Scientist: The target is a bacterial hydrogenase maturation protease, with this sequence: MESNGRKPTLVIGVGNRYRSDDGVGPVVASKLGAMNLPSVVACEESGEGAALMEAWKGAEHVIIIDAASSGSLPGTLHTINAQSQRIPSSFFHYSSHAFSVAEAIELARALGQLPPHLMLFGIEGKDFDAGLGLSPEVERSSEEVLRLMTEQLTTSAIGYVPAVGLLFTHVVT

The starting minibinder is: DLTEEFMRNMRRNVADLRGEWLRAEREGAPPGEVARAKKRFETYLYLYNMAEKVYQRQLAEAAAQ

Colleague: All the structures and binding outcomes here come from computational prediction, and none is measured.

Scientist: The first trial is D1N. The binder's Asp1, in a loop, hydrogen bonds to the backbone of target Arg86. What happens?

Colleague: The design ranks about level with the start, which remains the current lead. Asn1 only grazes Arg86, and the binder's Phe6 and Met50 lose their packing on target Glu103 and Leu111, respectively, at no apparent cost.

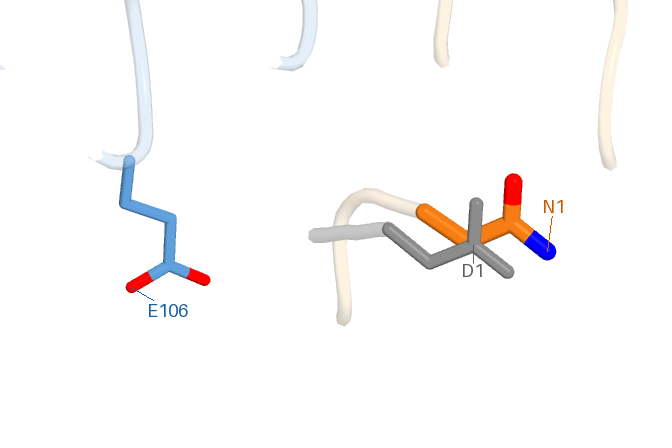
D1N near target Glu106, with the old side chain in gray, the new one in orange and target residues in blue. The close-ups each come from a single predicted structure, whose polar contacts are dashed; some don't hold up in repeat predictions, and the text doesn't count them.

Scientist: Next door, the binder's Leu2 rests against target Ala110. How does L2F fare?

Colleague: It ranks far lower, and the binder can't be placed reliably on the target. The ring may be too bulky for that spot.

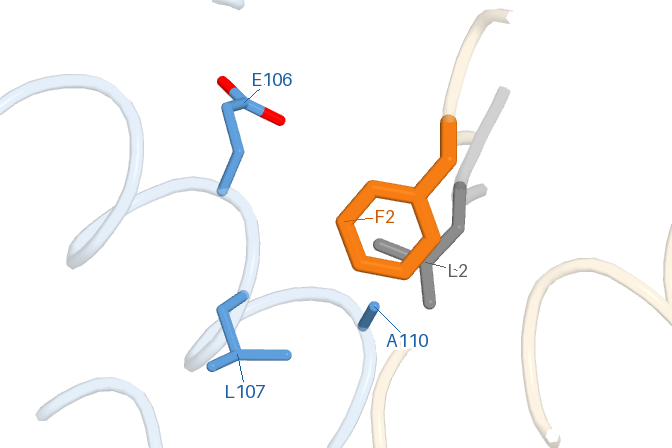
L2F with target Glu106, Leu107 and Ala110.

Scientist: What about A51G? Ala51, in the binder's second helix, just brushes target Leu107.

Colleague: That swap is computed to be favorable and becomes the current lead. Gly51 lightly touches target Leu107 and Leu111. The contacts hardly explain the gain, though removing the methyl group may let the helix settle more comfortably against these leucines.

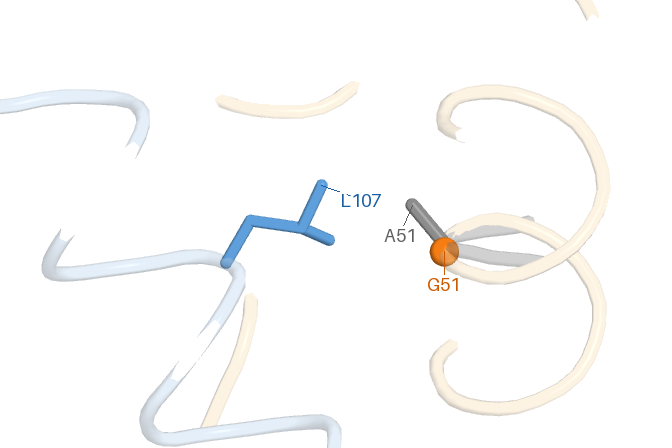
A51G beside target Leu107.

Scientist: In the binder's first helix, Met10 lies against target Leu107. What does M10F do?

Colleague: It ranks far higher and is carried forward. Phe10 meets both Phe99 and Leu107 of the target, so a rigid aromatic ring probably fills this hydrophobic patch better than flexible methionine. Elsewhere, binder Tyr44 gains packing against target Glu48 and hydrogen bonds to Glu48 and the Ala50 backbone, while binder Phe6 gives up packing on target Glu106 and Leu107.

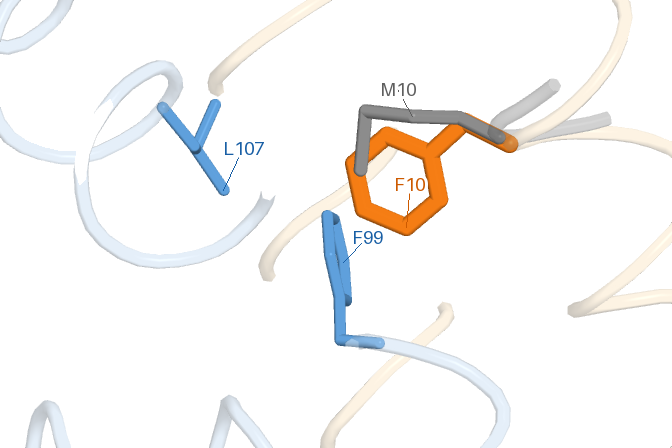
M10F with target Phe99 and Leu107.

Scientist: Now D1M, F6Y and N13F come together. In the current lead, Asp1 skims target Arg86, Phe6 leans on target Glu103, and Asn13 hardly reaches target Ala98.

Colleague: The combination is computed to be strongly favorable, and all three swaps join the current lead. Met1 still only skims Arg86. Tyr6 lies against target Glu103 and Glu106 and hydrogen bonds to the Glu103 backbone, while Phe13 covers target Ala98 and Phe99. A hydroxyl plausibly suits the polar stretch, and another ring the hydrophobic patch, but no swap can be credited alone.

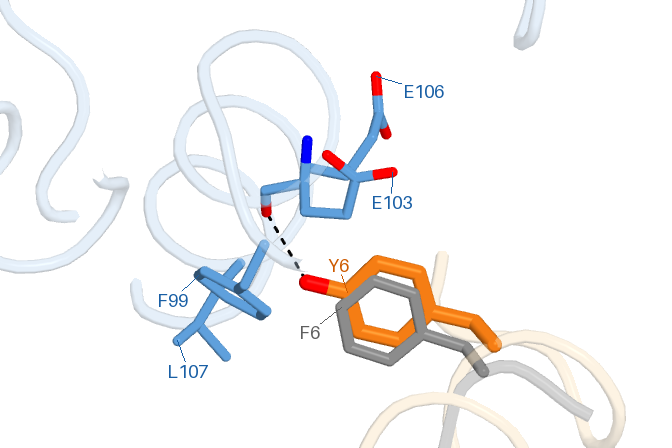
F6Y with target Phe99, Glu103, Glu106 and Leu107.

Scientist: Leu47, in the binder's second helix, nestles against target Ala50, Met53 and Leu107. What comes of L47P?

Colleague: The design ranks far lower. Pro47 keeps only a faint touch on Leu107, and binder Val54 loses its packing on target Ala110. Proline lacks the backbone NH that a helix uses for hydrogen bonding, so it likely distorts the helix as well as removing hydrophobic bulk.

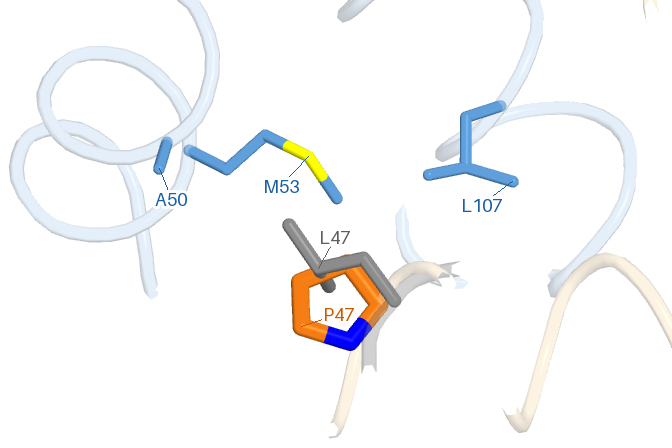
L47P with target Ala50, Met53 and Leu107.

Scientist: And L47Y, replacing that same leucine on the same patch?

Colleague: That is computed to be unfavorable. Tyr47 retains the leucine's packing partners and adds a hydrogen bond to target Glu54, and binder Leu2 picks up target Leu107. These contacts don't account for the drop, but perhaps a flat ring fits less well than a branched chain.

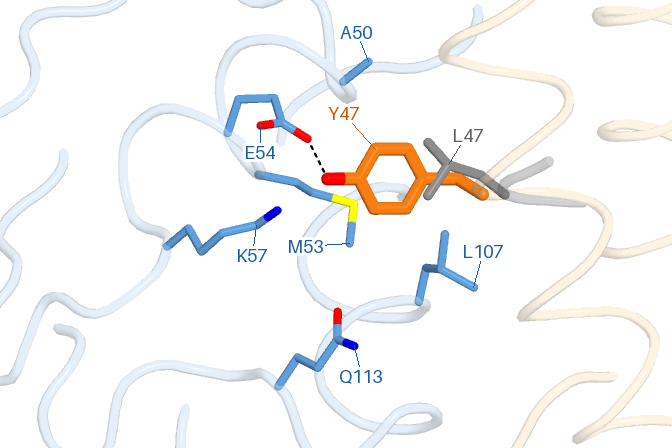
L47Y with target Ala50, Met53, Glu54, Lys57, Leu107 and Gln113.

Scientist: How does L47F compare with the leucine on that patch?

Colleague: It ranks lower, so Leu47 stays. Phe47 still contacts target Ala50, Met53 and Leu107. Since both aromatics fall short, the likely trouble is the ring's size or shape rather than tyrosine's hydroxyl.

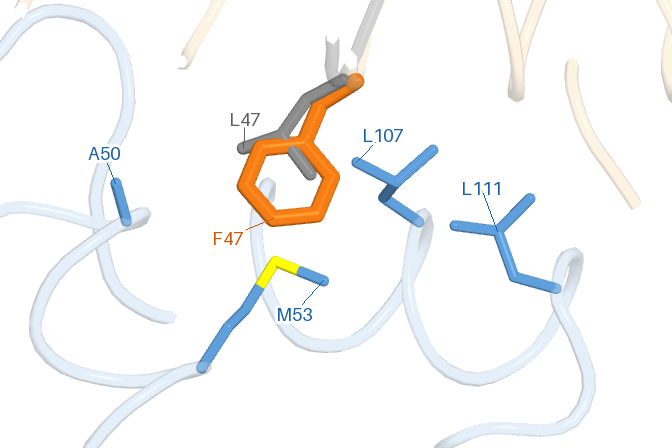
L47F with target Ala50, Met53, Leu107 and Leu111.

Scientist: Arg40, also in the binder's second helix, forms a salt bridge with target Glu48. What is the effect of R40N?

Colleague: The ranking is essentially unchanged, and the current lead keeps Arg40. Shorter, neutral Asn40 scarcely reaches Glu48, which suggests the salt bridge adds little, perhaps because water competes for both charges.

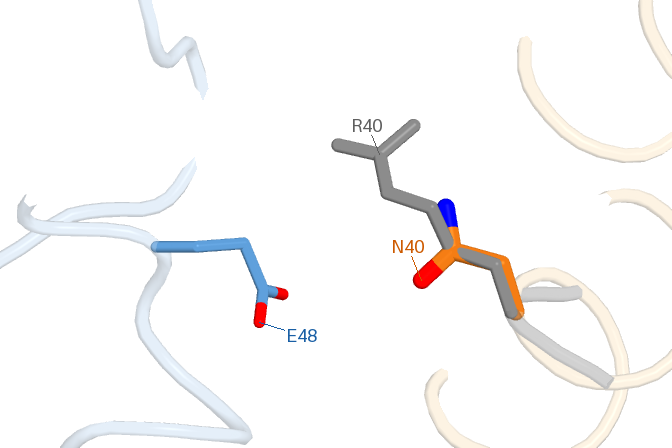
R40N beside target Glu48.

Scientist: Then Y44S. The binder's Tyr44 sits against target Glu48, Ala50 and Phe99, and hydrogen bonds to Glu48 and the backbone of Gly49 and Ala50.

Colleague: This one is computed to be strongly unfavorable, and no dependable bound arrangement emerges. Serine keeps a hydroxyl, but presumably can't reach the same partners or replace the ring's packing.

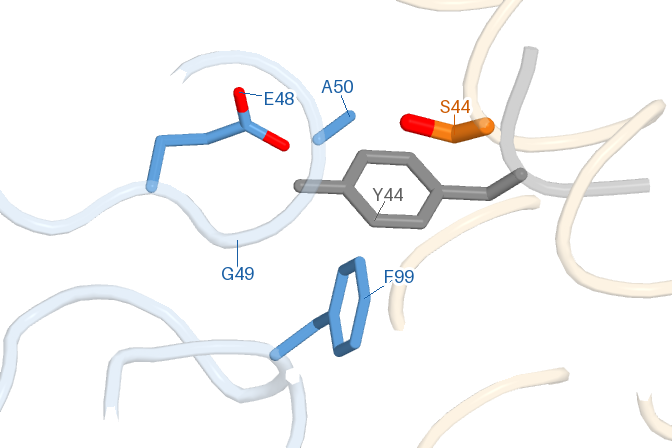
Y44S with target Glu48, Gly49, Ala50 and Phe99.

Scientist: Back at the binder's tip, Met1 has only a glancing contact with target Arg86. What does M1E give?

Colleague: It ranks about the same and isn't kept. Glu1 makes no lasting contact with the target, despite a charge that could pair with arginine. The chain end may be too mobile to hold such a pair.

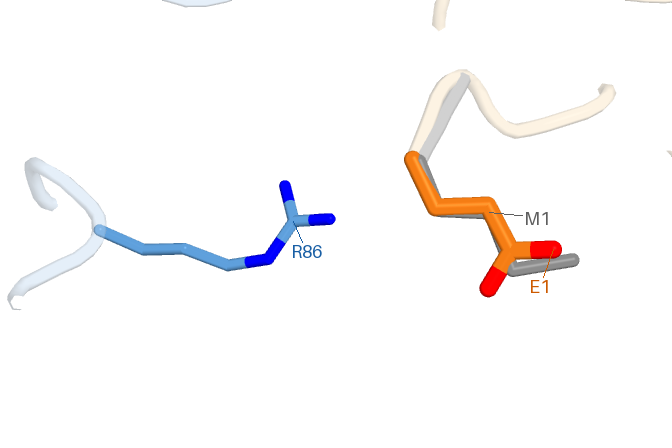
M1E near target Arg86.

Scientist: What about Y44E, replacing the binder tyrosine that engages target Glu48, Gly49, Ala50 and Phe99?

Colleague: It ranks far lower, and the binder shifts on the target. Glu44 contacts Gly49 and Ala50 and keeps the Ala50 backbone hydrogen bond, but loses Glu48 and Phe99. Binder Leu2 moves from target Ala110 to Leu107, and binder Phe13 picks up Glu48. Binder Tyr6 gains Phe99 while losing its packing on target Glu106 and its hydrogen bond to Glu103. Removing the ring and putting a negative charge near Glu48 probably both hurt.

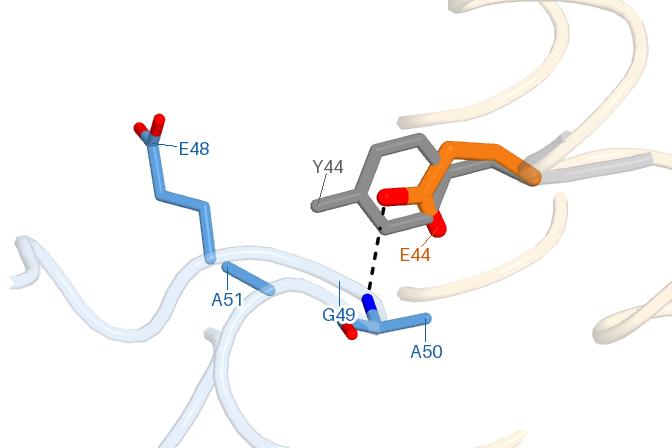
Y44E with target Glu48, Gly49, Ala50 and Ala51, the old binder laid onto the new pose.

Scientist: And M1Q, where the binder's methionine grazes target Arg86?

Colleague: The result is a near tie, so Met1 remains. Gln1 has the same marginal contact, consistent with a position that contributes little.

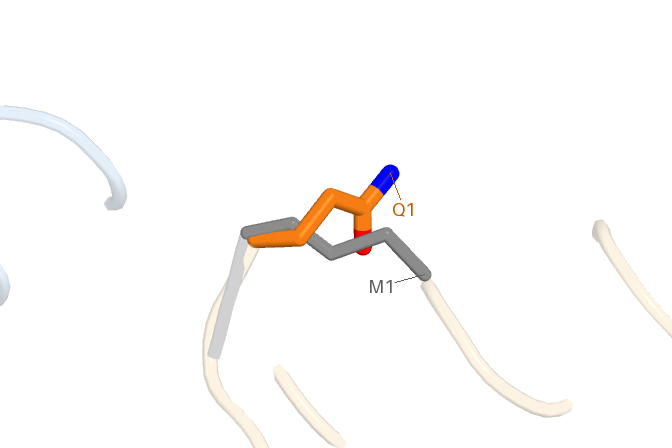
M1Q, with no target residue close enough to be drawn.

Scientist: The binder's Gly51 lightly touches target Leu107 and Leu111. How does G51N turn out?

Colleague: It is computed to be highly unfavorable, leaving the binder's placement uncertain. Asparagine likely crowds a tight space and brings a polar amide up against hydrophobic side chains.

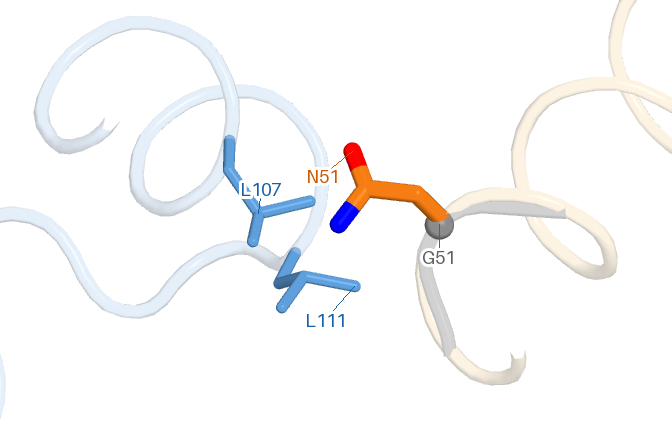
G51N with target Leu107 and Leu111, the variant laid onto the earlier design's pose.

Scientist: G51L puts a hydrophobic side chain beside those same target leucines. What then?

Colleague: That design ranks far below the current lead. Leu51 does pack against target Leu107, and binder Tyr6 gains a hydrogen bond to that residue's backbone. However, binder Leu47 loses target Ala50 and Met53, and binder Val54 loses target Ala110. The added bulk seems to prop the helix away from the surface.

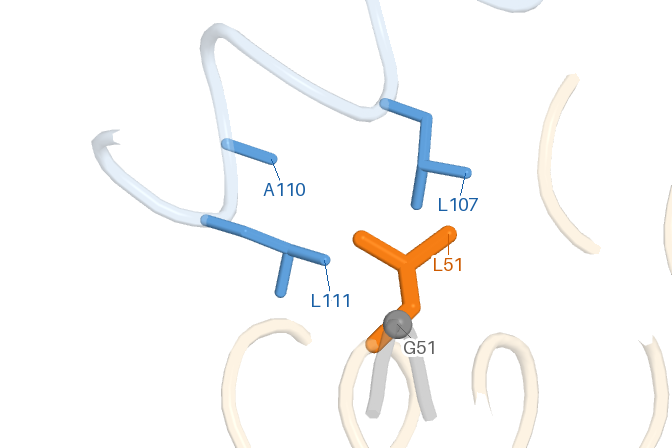
G51L with target Leu107, Ala110 and Leu111.

Scientist: Next, M1W, Y6I and F10W are combined. On the target, the binder's Met1 brushes Arg86, its Tyr6 contacts Glu106 and Glu103 and hydrogen bonds to the latter's backbone, and its Phe10 covers Phe99 and Leu107.

Colleague: Together they rank far lower, with no trustworthy docking. Isoleucine can't supply tyrosine's side-chain hydrogen bond, and tryptophan may overfill position 10, but this trial can't separate the effects.

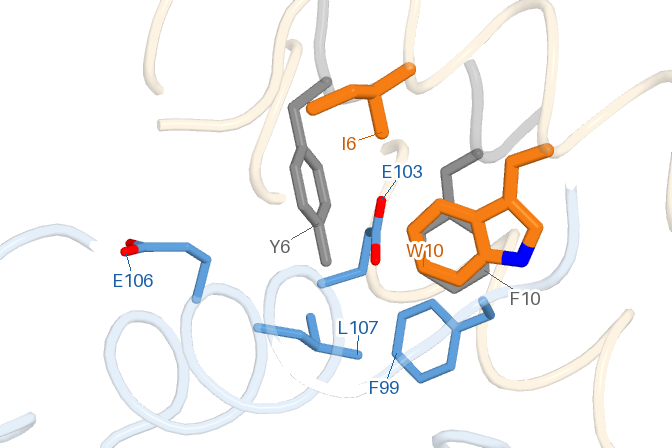
Y6I and F10W with target Phe99, Glu103, Glu106 and Leu107.

Scientist: Val34, in the binder's second helix, has no persistent contact with the target. What does V34A do?

Colleague: It is computed to be roughly neutral and isn't adopted. Ala34 doesn't engage the target either, which is probably why little changes.

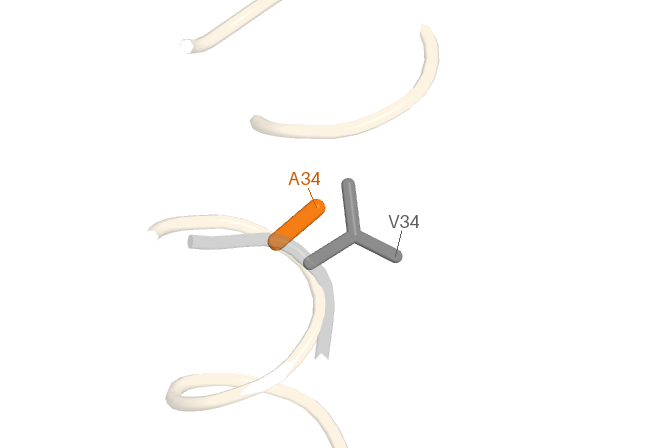
V34A, with no target residue near enough to show.

Scientist: What about F10L, R40N and G51V together? The binder's Phe10 rests on target Phe99 and Leu107, its Arg40 pairs with target Glu48, and its Gly51 skims target Leu107 and Leu111.

Colleague: The set is computed to be very unfavorable, and the binding mode is unresolved. R40N alone makes little difference, so suspicion falls on the others. Valine may crowd position 51 and leucine may cover less at position 10, though neither is isolated here.

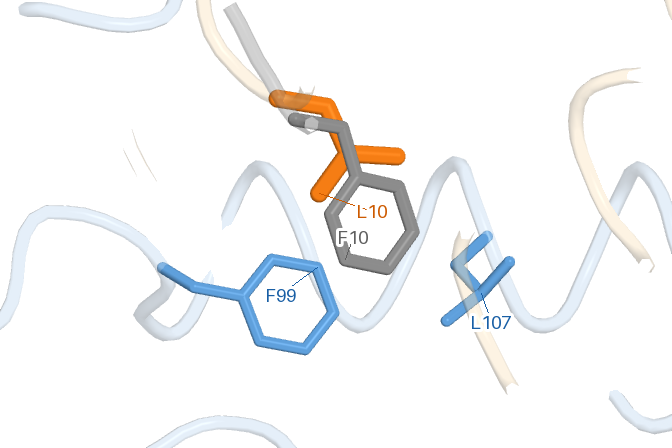
F10L with target Phe99 and Leu107.

Scientist: Which design comes out best overall?

Colleague: The one carrying D1M, F6Y, M10F, N13F and A51G. It ranks far higher than the start, and its interface is predicted with confidence. Its sequence is: MLTEEYMRNFRRFVADLRGEWLRAEREGAPPGEVARAKKRFETYLYLYNMGEKVYQRQLAEAAAQ

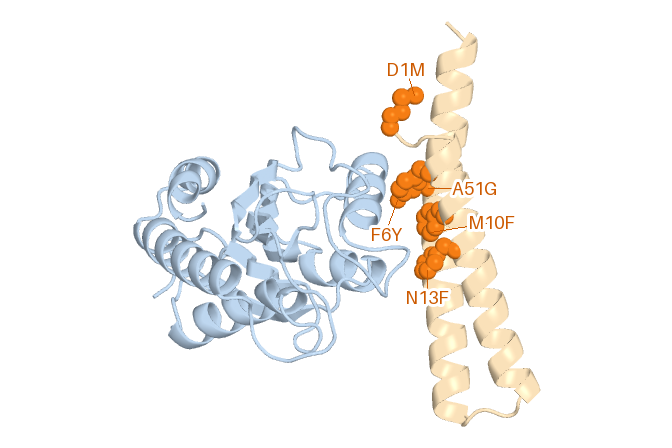
The whole final complex, with the target in pale blue, the binder in pale orange and the side chains that differ from the start as orange spheres.

Scientist: So what does this target want from a binder?

Colleague: The predictions favor well-fitted hydrophobic cover over target Phe99 and Leu107, flanked by hydrogen bonds. On the binder's first helix, that means Phe10, with Tyr6 and Phe13 supported as part of a group. On the second, it means Tyr44, whose ring and hydroxyl suit the region around target Glu48, a branched Leu47, and tiny Gly51. The binder's Leu2, Met50 and Val54 add nonpolar packing around target Ala110 and Leu111, while its positions 1, 34 and 40 tolerate the single swaps tried.

In the binder, the predictions disfavor phenylalanine at 2, serine or glutamate at 44, proline or aromatics at 47, and added bulk at 51. A side chain that suits the available space appears to matter more than an extra contact.